# Designing a minibinder for Pantoea phospholipase D

The target is phospholipase D from Pantoea.

Target sequence: MMKKYIFAFILLLLNQPGVYAEVSISAGFSPGGTAQARVLQTINSAQLTADIAAYEFTSWPVADALAAAAYRGVAVRLVADAGANRQAWLPAHQLACAGIPVRLSSRYRIMHNKFIVTGNNLVETGSFNFTAAAANRNAENVVVINGDRAVTDEYQTEFNRLWDESVPLPCDRK

Starting binder sequence: MEEIFKKFSKRFEAGDDIDKLRKEVAEYIEKNPDSDANEELKHFLKYLNEKYEEQQKKKGKKQ

In silico complex, binder last:
Amino acid sequence: MMKKYIFAFILLLLNQPGVYAEVSISAGFSPGGTAQARVLQTINSAQLTADIAAYEFTSWPVADALAAAAYRGVAVRLVADAGANRQAWLPAHQLACAGIPVRLSSRYRIMHNKFIVTGNNLVETGSFNFTAAAANRNAENVVVINGDRAVTDEYQTEFNRLWDESVPLPCDRK
Amino acid sequence: MEEIFKKFSKRFEAGDDIDKLRKEVAEYIEKNPDSDANEELKHFLKYLNEKYEEQQKKKGKKQ
Repeated sequence: MMKKYIFAFILLLLNQPGVYAEVSISAGFSPGGTAQARVLQTINSAQLTADIAAYEFTSWPVADALAAAAYRGVAVRLVADAGANRQAWLPAHQLACAGIPVRLSSRYRIMHNKFIVTGNNLVETGSFNFTAAAANRNAENVVVINGDRAVTDEYQTEFNRLWDESVPLPCDRK
Repeated sequence: MEEIFKKFSKRFEAGDDIDKLRKEVAEYIEKNPDSDANEELKHFLKYLNEKYEEQQKKKGKKQ
């Protein structure tokens, strides 16, 4: 009698699921505001680091969220396509002047990425350029992958590759 | 269809008169308060106003 319950109890203990981080995936779309909401929520939830790869970056809501993350002590970096982002009135310039490291990518015809990877295992990706048009006029999709270490590491590795080959954008106060 | 923000910024790059351009951007913002381009346009307008003031200071220094 006792040996049966001890054996069954041991098997129950061996079958306990391990503690693992739960992966969650959510989506957002334009029009309707949920794509921009997912992008902003990713940045606002970022811890440790927030690395952004961008094609067109003209969105001031997104730029403000990045500056706010940097103010909280998150290490923020931006790599952006050179042709789309060099002009002094665009947010990349203001971010550089705010002390955020910004680099411009000119190795490709278009550096067409639009993703965010964070130190707390968030990846945001999809069609959403960081623009008012992507938020309000275009049909867009994003996904946010939360807690998948393997995918986060892949995106972090790709960001670092783009970063290492890109040229710093200094602050131009004029 | 090209977006209004890109239309205005291309005019600046083409060398359009800054005083005329900044006034047209400001008028567009005033007449289109619900435009989703207005955050981009407001920052561009700030840049145009700064460039206009720089041009006025250079003209004043040469007098």

All structures and binding outcomes here are predicted rather than measured.

## 1. p.Glu39Met

Problem: Does p.Glu39Met in helix 3 change the binder's hold on the target?

Solution: Yes, its predicted hold weakens. Glu39 only grazes target Trp60, whereas methionine packs against Trp60 and Pro61. However, binder Phe5 leaves target Thr58, and binder Glu40 loses its hydrogen bond to the target's Ala132 backbone, which may outweigh the gain.

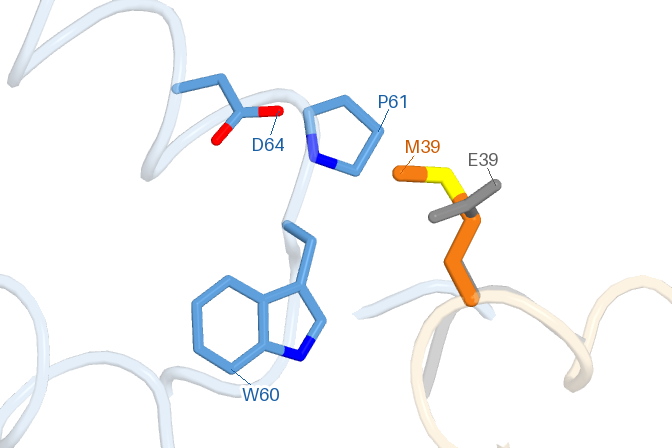
p.Glu39Met beside target Trp60, Pro61 and Asp64, with the old side chain gray, the new orange and target residues blue. These views use one predicted model apiece and draw its polar contacts as dashes; the text counts only contacts that most of the models share.

## 2. p.Glu39Leu

Problem: Briefly, what does p.Glu39Leu do to binding?

Solution: It impairs predicted binding. Leucine trades a glancing contact with target Trp60 for packing on Pro61. Binder Glu40 again loses its backbone hydrogen bond, suggesting that hydrophobic side chains here unsettle their neighbor.

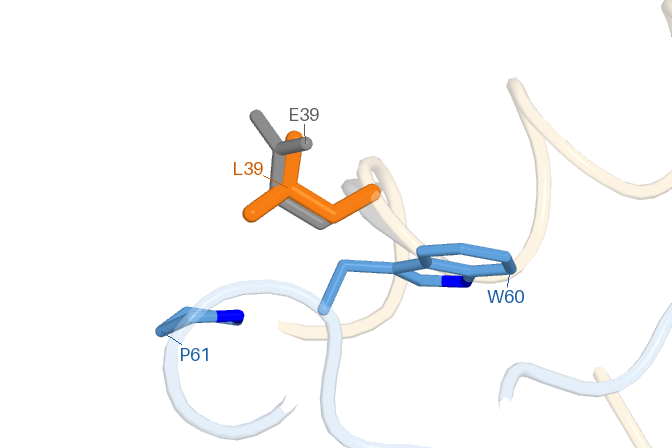
p.Glu39Leu with target Trp60 and Pro61.

## 3. p.Tyr47Ser

Problem: Is p.Tyr47Ser, in helix 3, beneficial for engaging the target?

Solution: No, it is predicted to be highly detrimental. Tyrosine packs against target Ala88 and Trp89; with serine, no reliable binding pose emerges. The broad ring probably supplies essential packing.

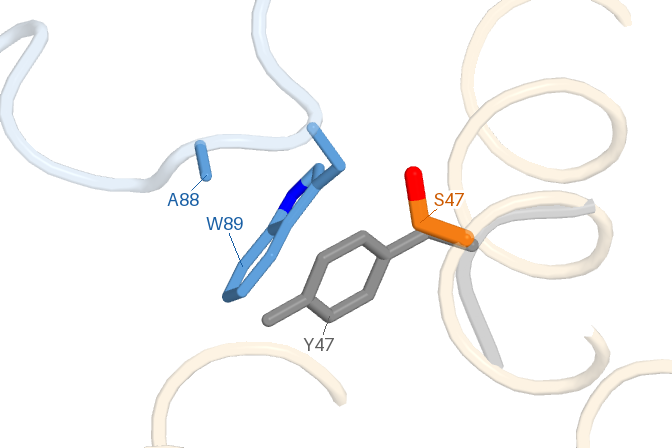
p.Tyr47Ser with target Ala88 and Trp89.

## 4. p.Phe5Trp

Problem: What is the verdict on p.Phe5Trp in helix 1?

Solution: Unfavorable, with weaker predicted binding. Phenylalanine touches target Thr58, Trp89 and Leu90, but tryptophan misses Trp89. Binder Glu13 gains a salt bridge to target Arg86, while binder Glu40 stops packing on Thr58. The larger ring may fit poorly.

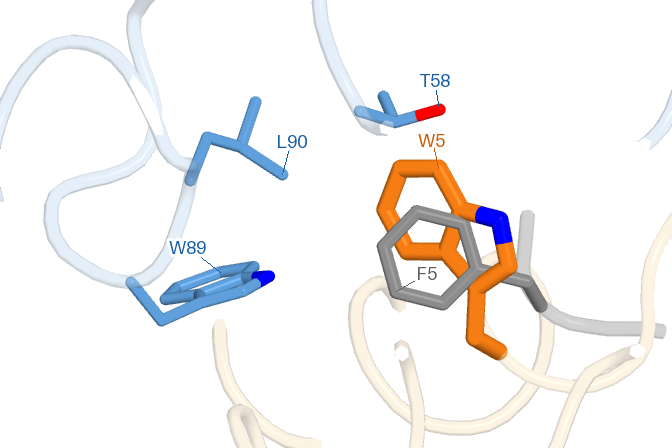
p.Phe5Trp with target Thr58, Trp89 and Leu90.

## 5. p.Phe44Tyr

Problem: With p.Phe44Tyr in helix 3, does the binder hold on differently?

Solution: Yes, its predicted hold is far weaker. Phenylalanine rests against target Trp89, while the tyrosine variant has no dependable pose. The added hydroxyl may lack room or a hydrogen-bond partner.

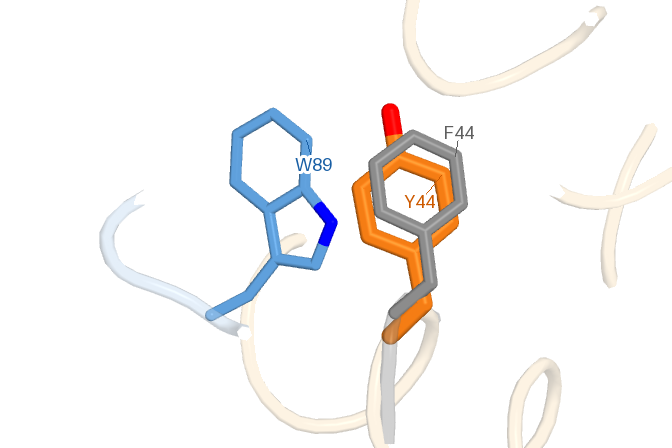
p.Phe44Tyr with target Trp89.

## 6. p.Asp36Leu

Problem: How does the loop replacement p.Asp36Leu affect binding?

Solution: It greatly impairs predicted binding. Aspartate packs on target Asn136 and Arg137, forming a salt bridge with the latter; leucine keeps only Asn136. The binder shifts, gaining a bridge from its Glu13 to Arg86 but losing contacts from its Phe5, Lys6 and Glu40. The charge likely helps anchor the starting pose.

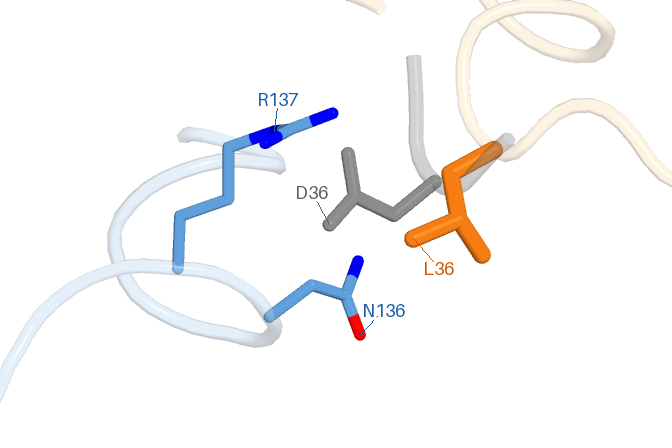
p.Asp36Leu with target Asn136 and Arg137.

## 7. p.Glu3Tyr

Problem: Can p.Glu3Tyr in helix 1 be regarded as beneficial?

Solution: No, it is predicted to matter little. A salt bridge to target Arg137 gives way to packing on Ala133 and Arg137, apparently an even trade. The starting design remains the current lead.

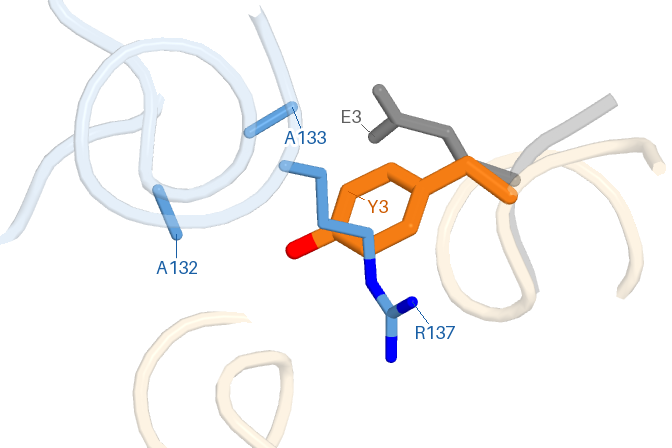
p.Glu3Tyr with target Ala132, Ala133 and Arg137.

## 8. p.His43Tyr

Problem: What is the verdict on p.His43Tyr in helix 3?

Solution: Unfavorable, as modelled binding weakens. Both rings lie against target Trp60, so the contacts do not explain the decline.

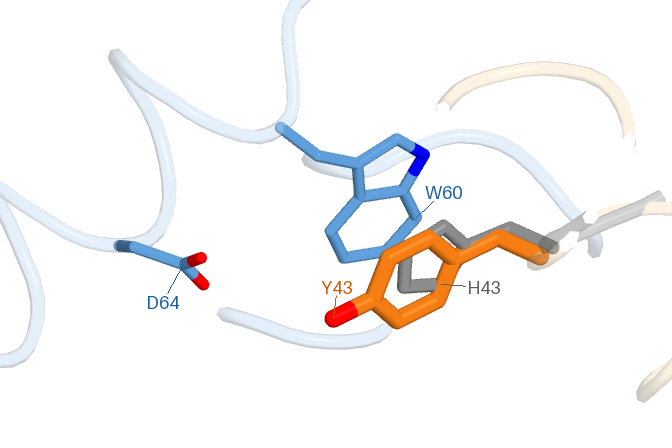
p.His43Tyr with target Trp60 and Asp64.

## 9. p.Phe5Val

Problem: If we swap in p.Phe5Val, does the binder's hold change?

Solution: Yes, it is predicted to hold on better, and this variant becomes the current lead. Valine gives up phenylalanine's packing on target Thr58, Trp89 and Leu90, making no lasting contact itself.

The binder repositions: its Met1 reaches Leu90, and its Glu2 packs on target Ala132 and hydrogen-bonds to the Ala133 backbone. Binder Lys6 loses its salt bridge to Glu56, and binder Glu13 and Glu40 lose hydrogen bonds to Gln87 and Thr58, respectively. Since tryptophan fares worse, less bulk here may permit a better overall fit.

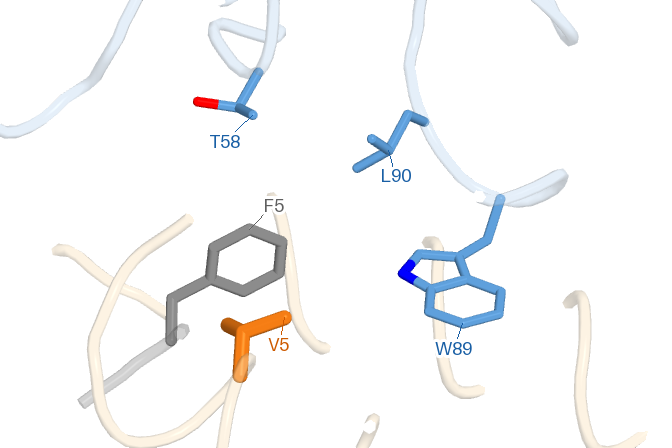
p.Phe5Val with target Thr58, Trp89 and Leu90.

## 10. p.Ser9Ile

Problem: In short, what does p.Ser9Ile in helix 1 do?

Solution: It severely impairs predicted binding. Serine sits against target Trp89, and isoleucine leaves no credible pose. Its branched side chain may crowd the ring.

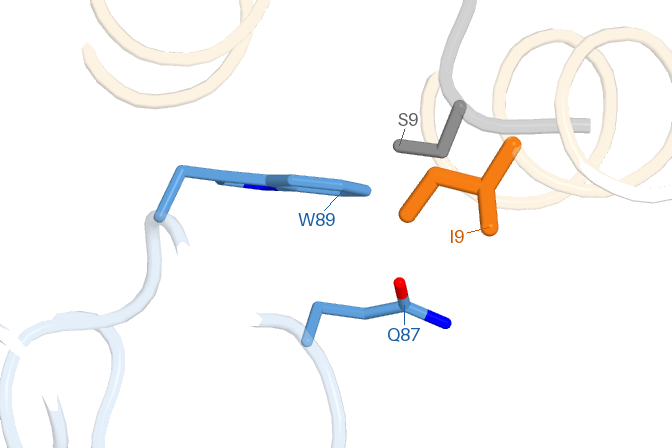
p.Ser9Ile with target Gln87 and Trp89.

## 11. p.Glu40Met

Problem: Does p.Glu40Met in helix 3 benefit engagement?

Solution: No, the model finds it strongly detrimental. Glu40 now only brushes target Thr58, Trp60 and Ala132, while methionine packs on Thr58 and Leu90. Binder Glu2 loses its Ala132 and Ala133 contacts, and binder Glu13 leaves Trp89 while gaining a hydrogen bond to Gln87. The new packing seems to disturb the wider fit.

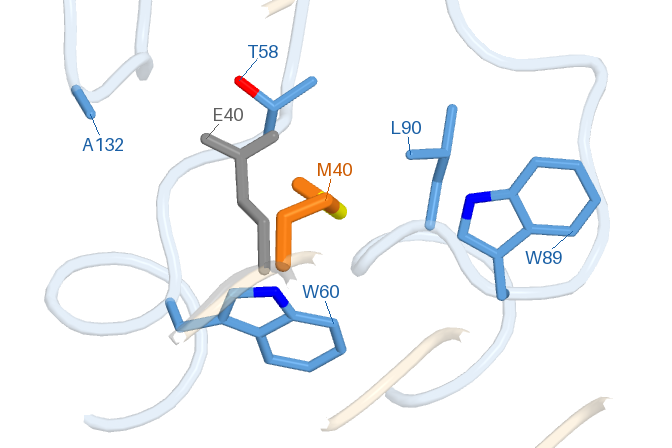
p.Glu40Met with target Thr58, Trp60, Trp89, Leu90 and Ala132.

## 12. p.Glu13Ile

Problem: What is the verdict on p.Glu13Ile in helix 1?

Solution: Very unfavorable, with much weaker predicted binding. In the current lead, Glu13 both packs on target Trp89 and forms a salt bridge with Arg86. Isoleucine keeps only the packing, and binder Glu50 also loses its bridge to target Arg173. Packing alone appears insufficient.

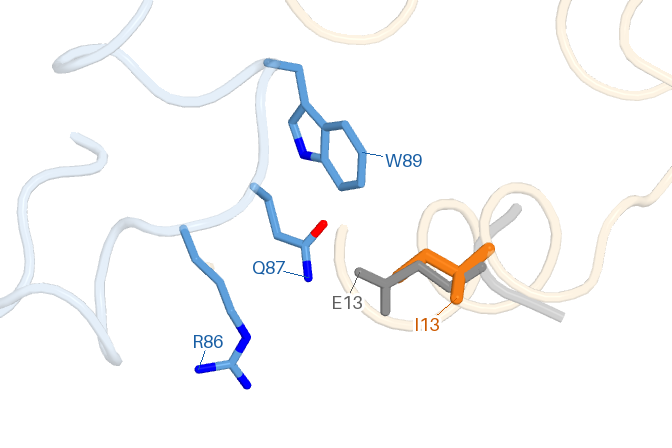
p.Glu13Ile with target Arg86, Gln87 and Trp89.

## 13. p.Glu50Tyr

Problem: Does p.Glu50Tyr in helix 3 alter the binder's hold?

Solution: Yes, its predicted hold improves, and the replacement joins Val5 in the current lead. A salt bridge to target Arg173 becomes packing against that residue. An aromatic face can suit arginine's flat, charged group, perhaps better than a water-exposed ion pair does.

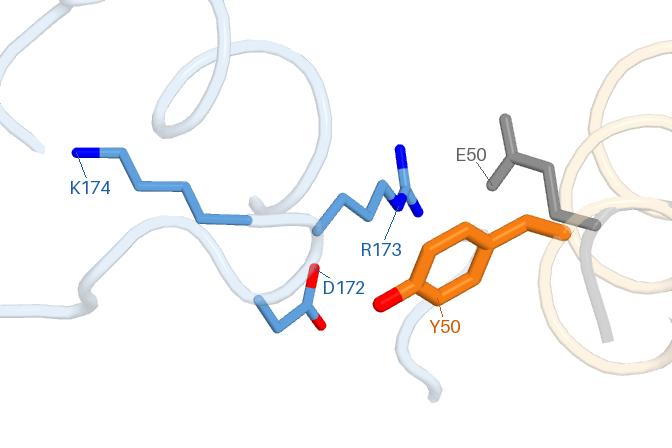
p.Glu50Tyr with target Asp172, Arg173 and Lys174.

## 14. p.Ser9Lys

Problem: Briefly, how does p.Ser9Lys affect binding?

Solution: Predicted binding falls sharply. Serine nestles against target Trp89, but lysine yields no trustworthy pose. As with isoleucine, space is the likely limit.

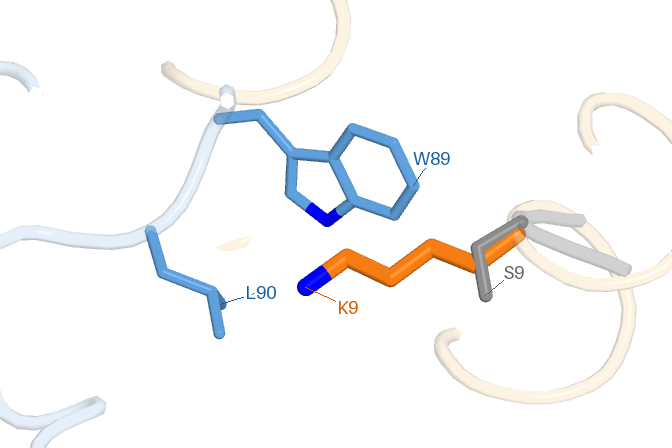
p.Ser9Lys, overlaid on the earlier design's pose, with target Trp89 and Leu90.

## 15. p.Glu13Asp

Problem: Can p.Glu13Asp be considered beneficial?

Solution: No, it is detrimental to computed binding. Aspartate keeps the bridge to target Arg86 and adds a hydrogen bond to Gln87, while binder Tyr47 reaches Arg173. The shorter side chain loses its packing on Trp89, however, suggesting that length matters alongside charge.

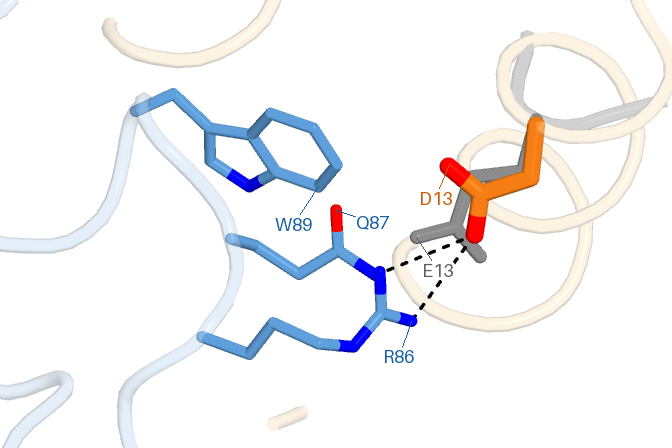
p.Glu13Asp with target Arg86, Gln87 and Trp89.

## 16. p.Glu13Lys

Problem: What is the verdict on p.Glu13Lys?

Solution: Unfavorable, with weaker binding expected. Lysine loses both the bridge to target Arg86 and the Trp89 packing, merely skimming Gln87. Glutamate's advantage probably lies in supplying both, though the contacts do not explain why lysine costs less than isoleucine.

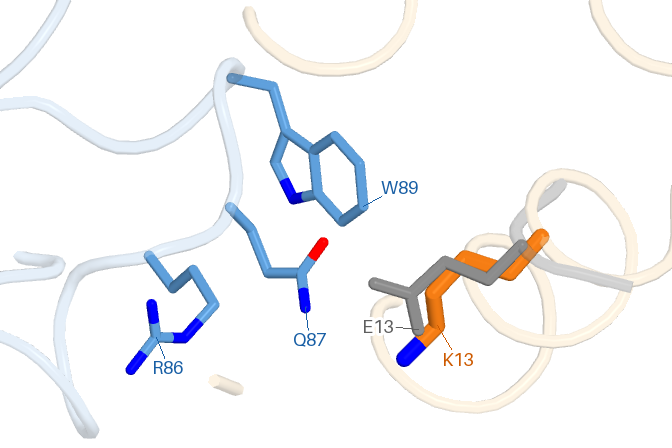
p.Glu13Lys with target Arg86, Gln87 and Trp89.

## 17. p.Glu39Gln

Problem: With p.Glu39Gln, does the binder hold on any differently?

Solution: Not really; predicted binding is about the same, and the current lead stands. Glu39 now packs on target Trp60, and glutamine adds Pro61. Polarity may matter more than charge here, although methionine and leucine were tried in the starting design.

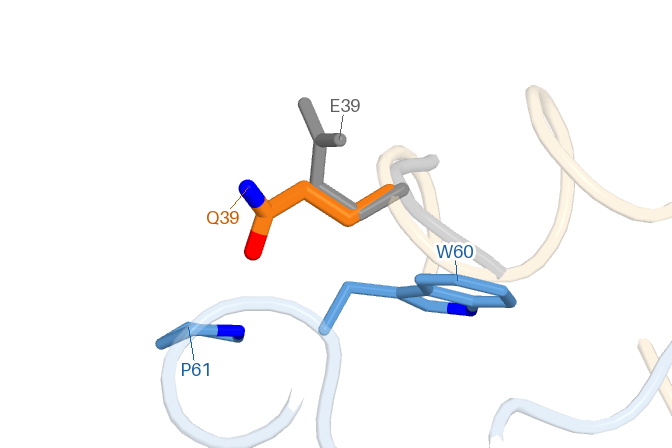
p.Glu39Gln with target Trp60 and Pro61.

## 18. p.His43Ala

Problem: What does p.His43Ala do to binding?

Solution: It impairs predicted binding. Alanine still touches target Trp60, so no lost contact explains this. With tyrosine also worse, histidine's intermediate size or its polarity may suit the site.

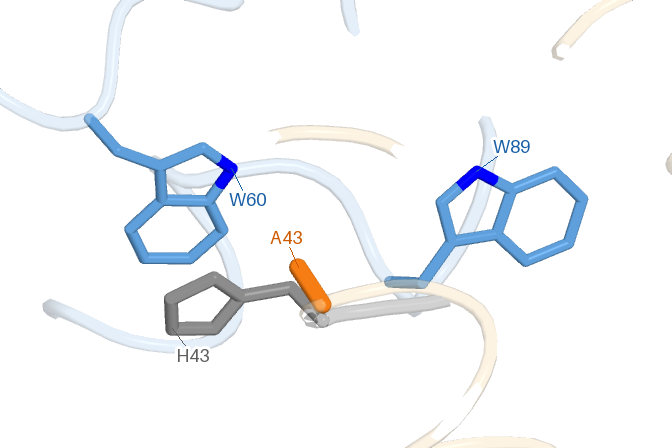
p.His43Ala with target Trp60 and Trp89.

## 19. p.Met1Asn

Problem: Is p.Met1Asn, at the binder's N-terminus, beneficial?

Solution: No, it is predicted to be detrimental. Methionine packs against target Trp89 and Leu90, whereas asparagine only grazes Arg137. A short, polar side chain probably suits that hydrophobic patch poorly.

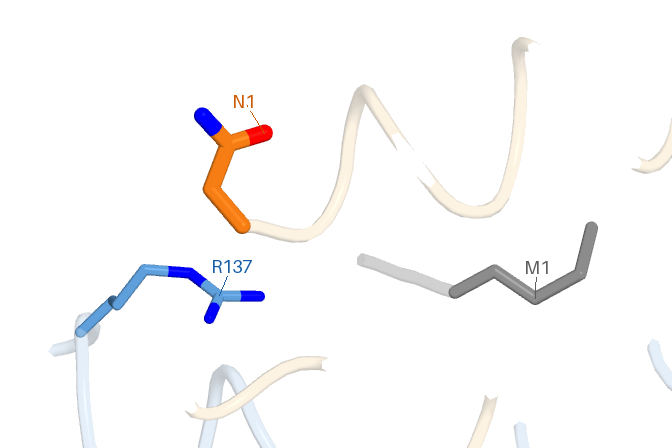
p.Met1Asn with target Arg137, the old binder overlaid on the new pose.

## The resulting design

The best design carries p.Phe5Val and p.Glu50Tyr. It is predicted to bind far better than the starting design, with a confidently modelled interface.

Final binder sequence: MEEIVKKFSKRFEAGDDIDKLRKEVAEYIEKNPDSDANEELKHFLKYLNYKYEEQQKKKGKKQ

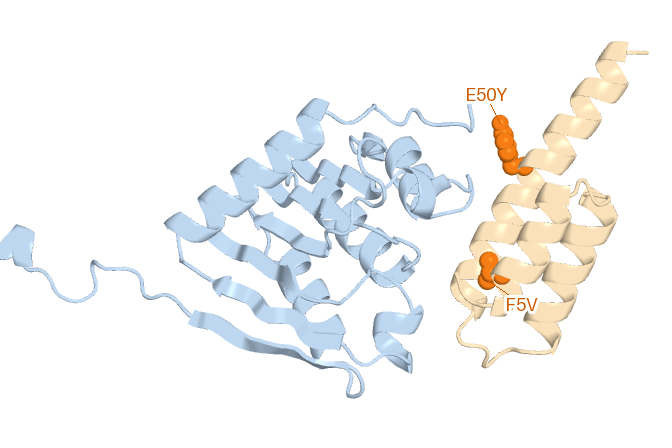
The final complex, with the target pale blue, the binder pale orange and side chains that differ from the start as orange spheres.

## What this target wants

The predictions favor an interface centered on target Trp89, surrounded by binder Met1, Ser9, Phe12, Glu13, Phe44 and Tyr47. They point to a hydrophobic side chain at binder position 1, a small one at 9, phenylalanine at 44 and an aromatic ring at 47. Phe12 is never varied.

Around this center, they favor glutamate at 13 for its combined Arg86 bridge and Trp89 packing, and tyrosine at 50 against target Arg173. Target Trp60 is best met by histidine at 43 and glutamate or glutamine at 39. Binder Glu2, also untested, pairs with target Arg137.

The predictions discourage bulk at binder positions 5 and 9, a hydroxyl on the ring at 44, and hydrophobic replacements for the acidic residues at 13, 36, 39 and 40. Added local packing can come with losses elsewhere, so each replacement is best judged across the whole interface.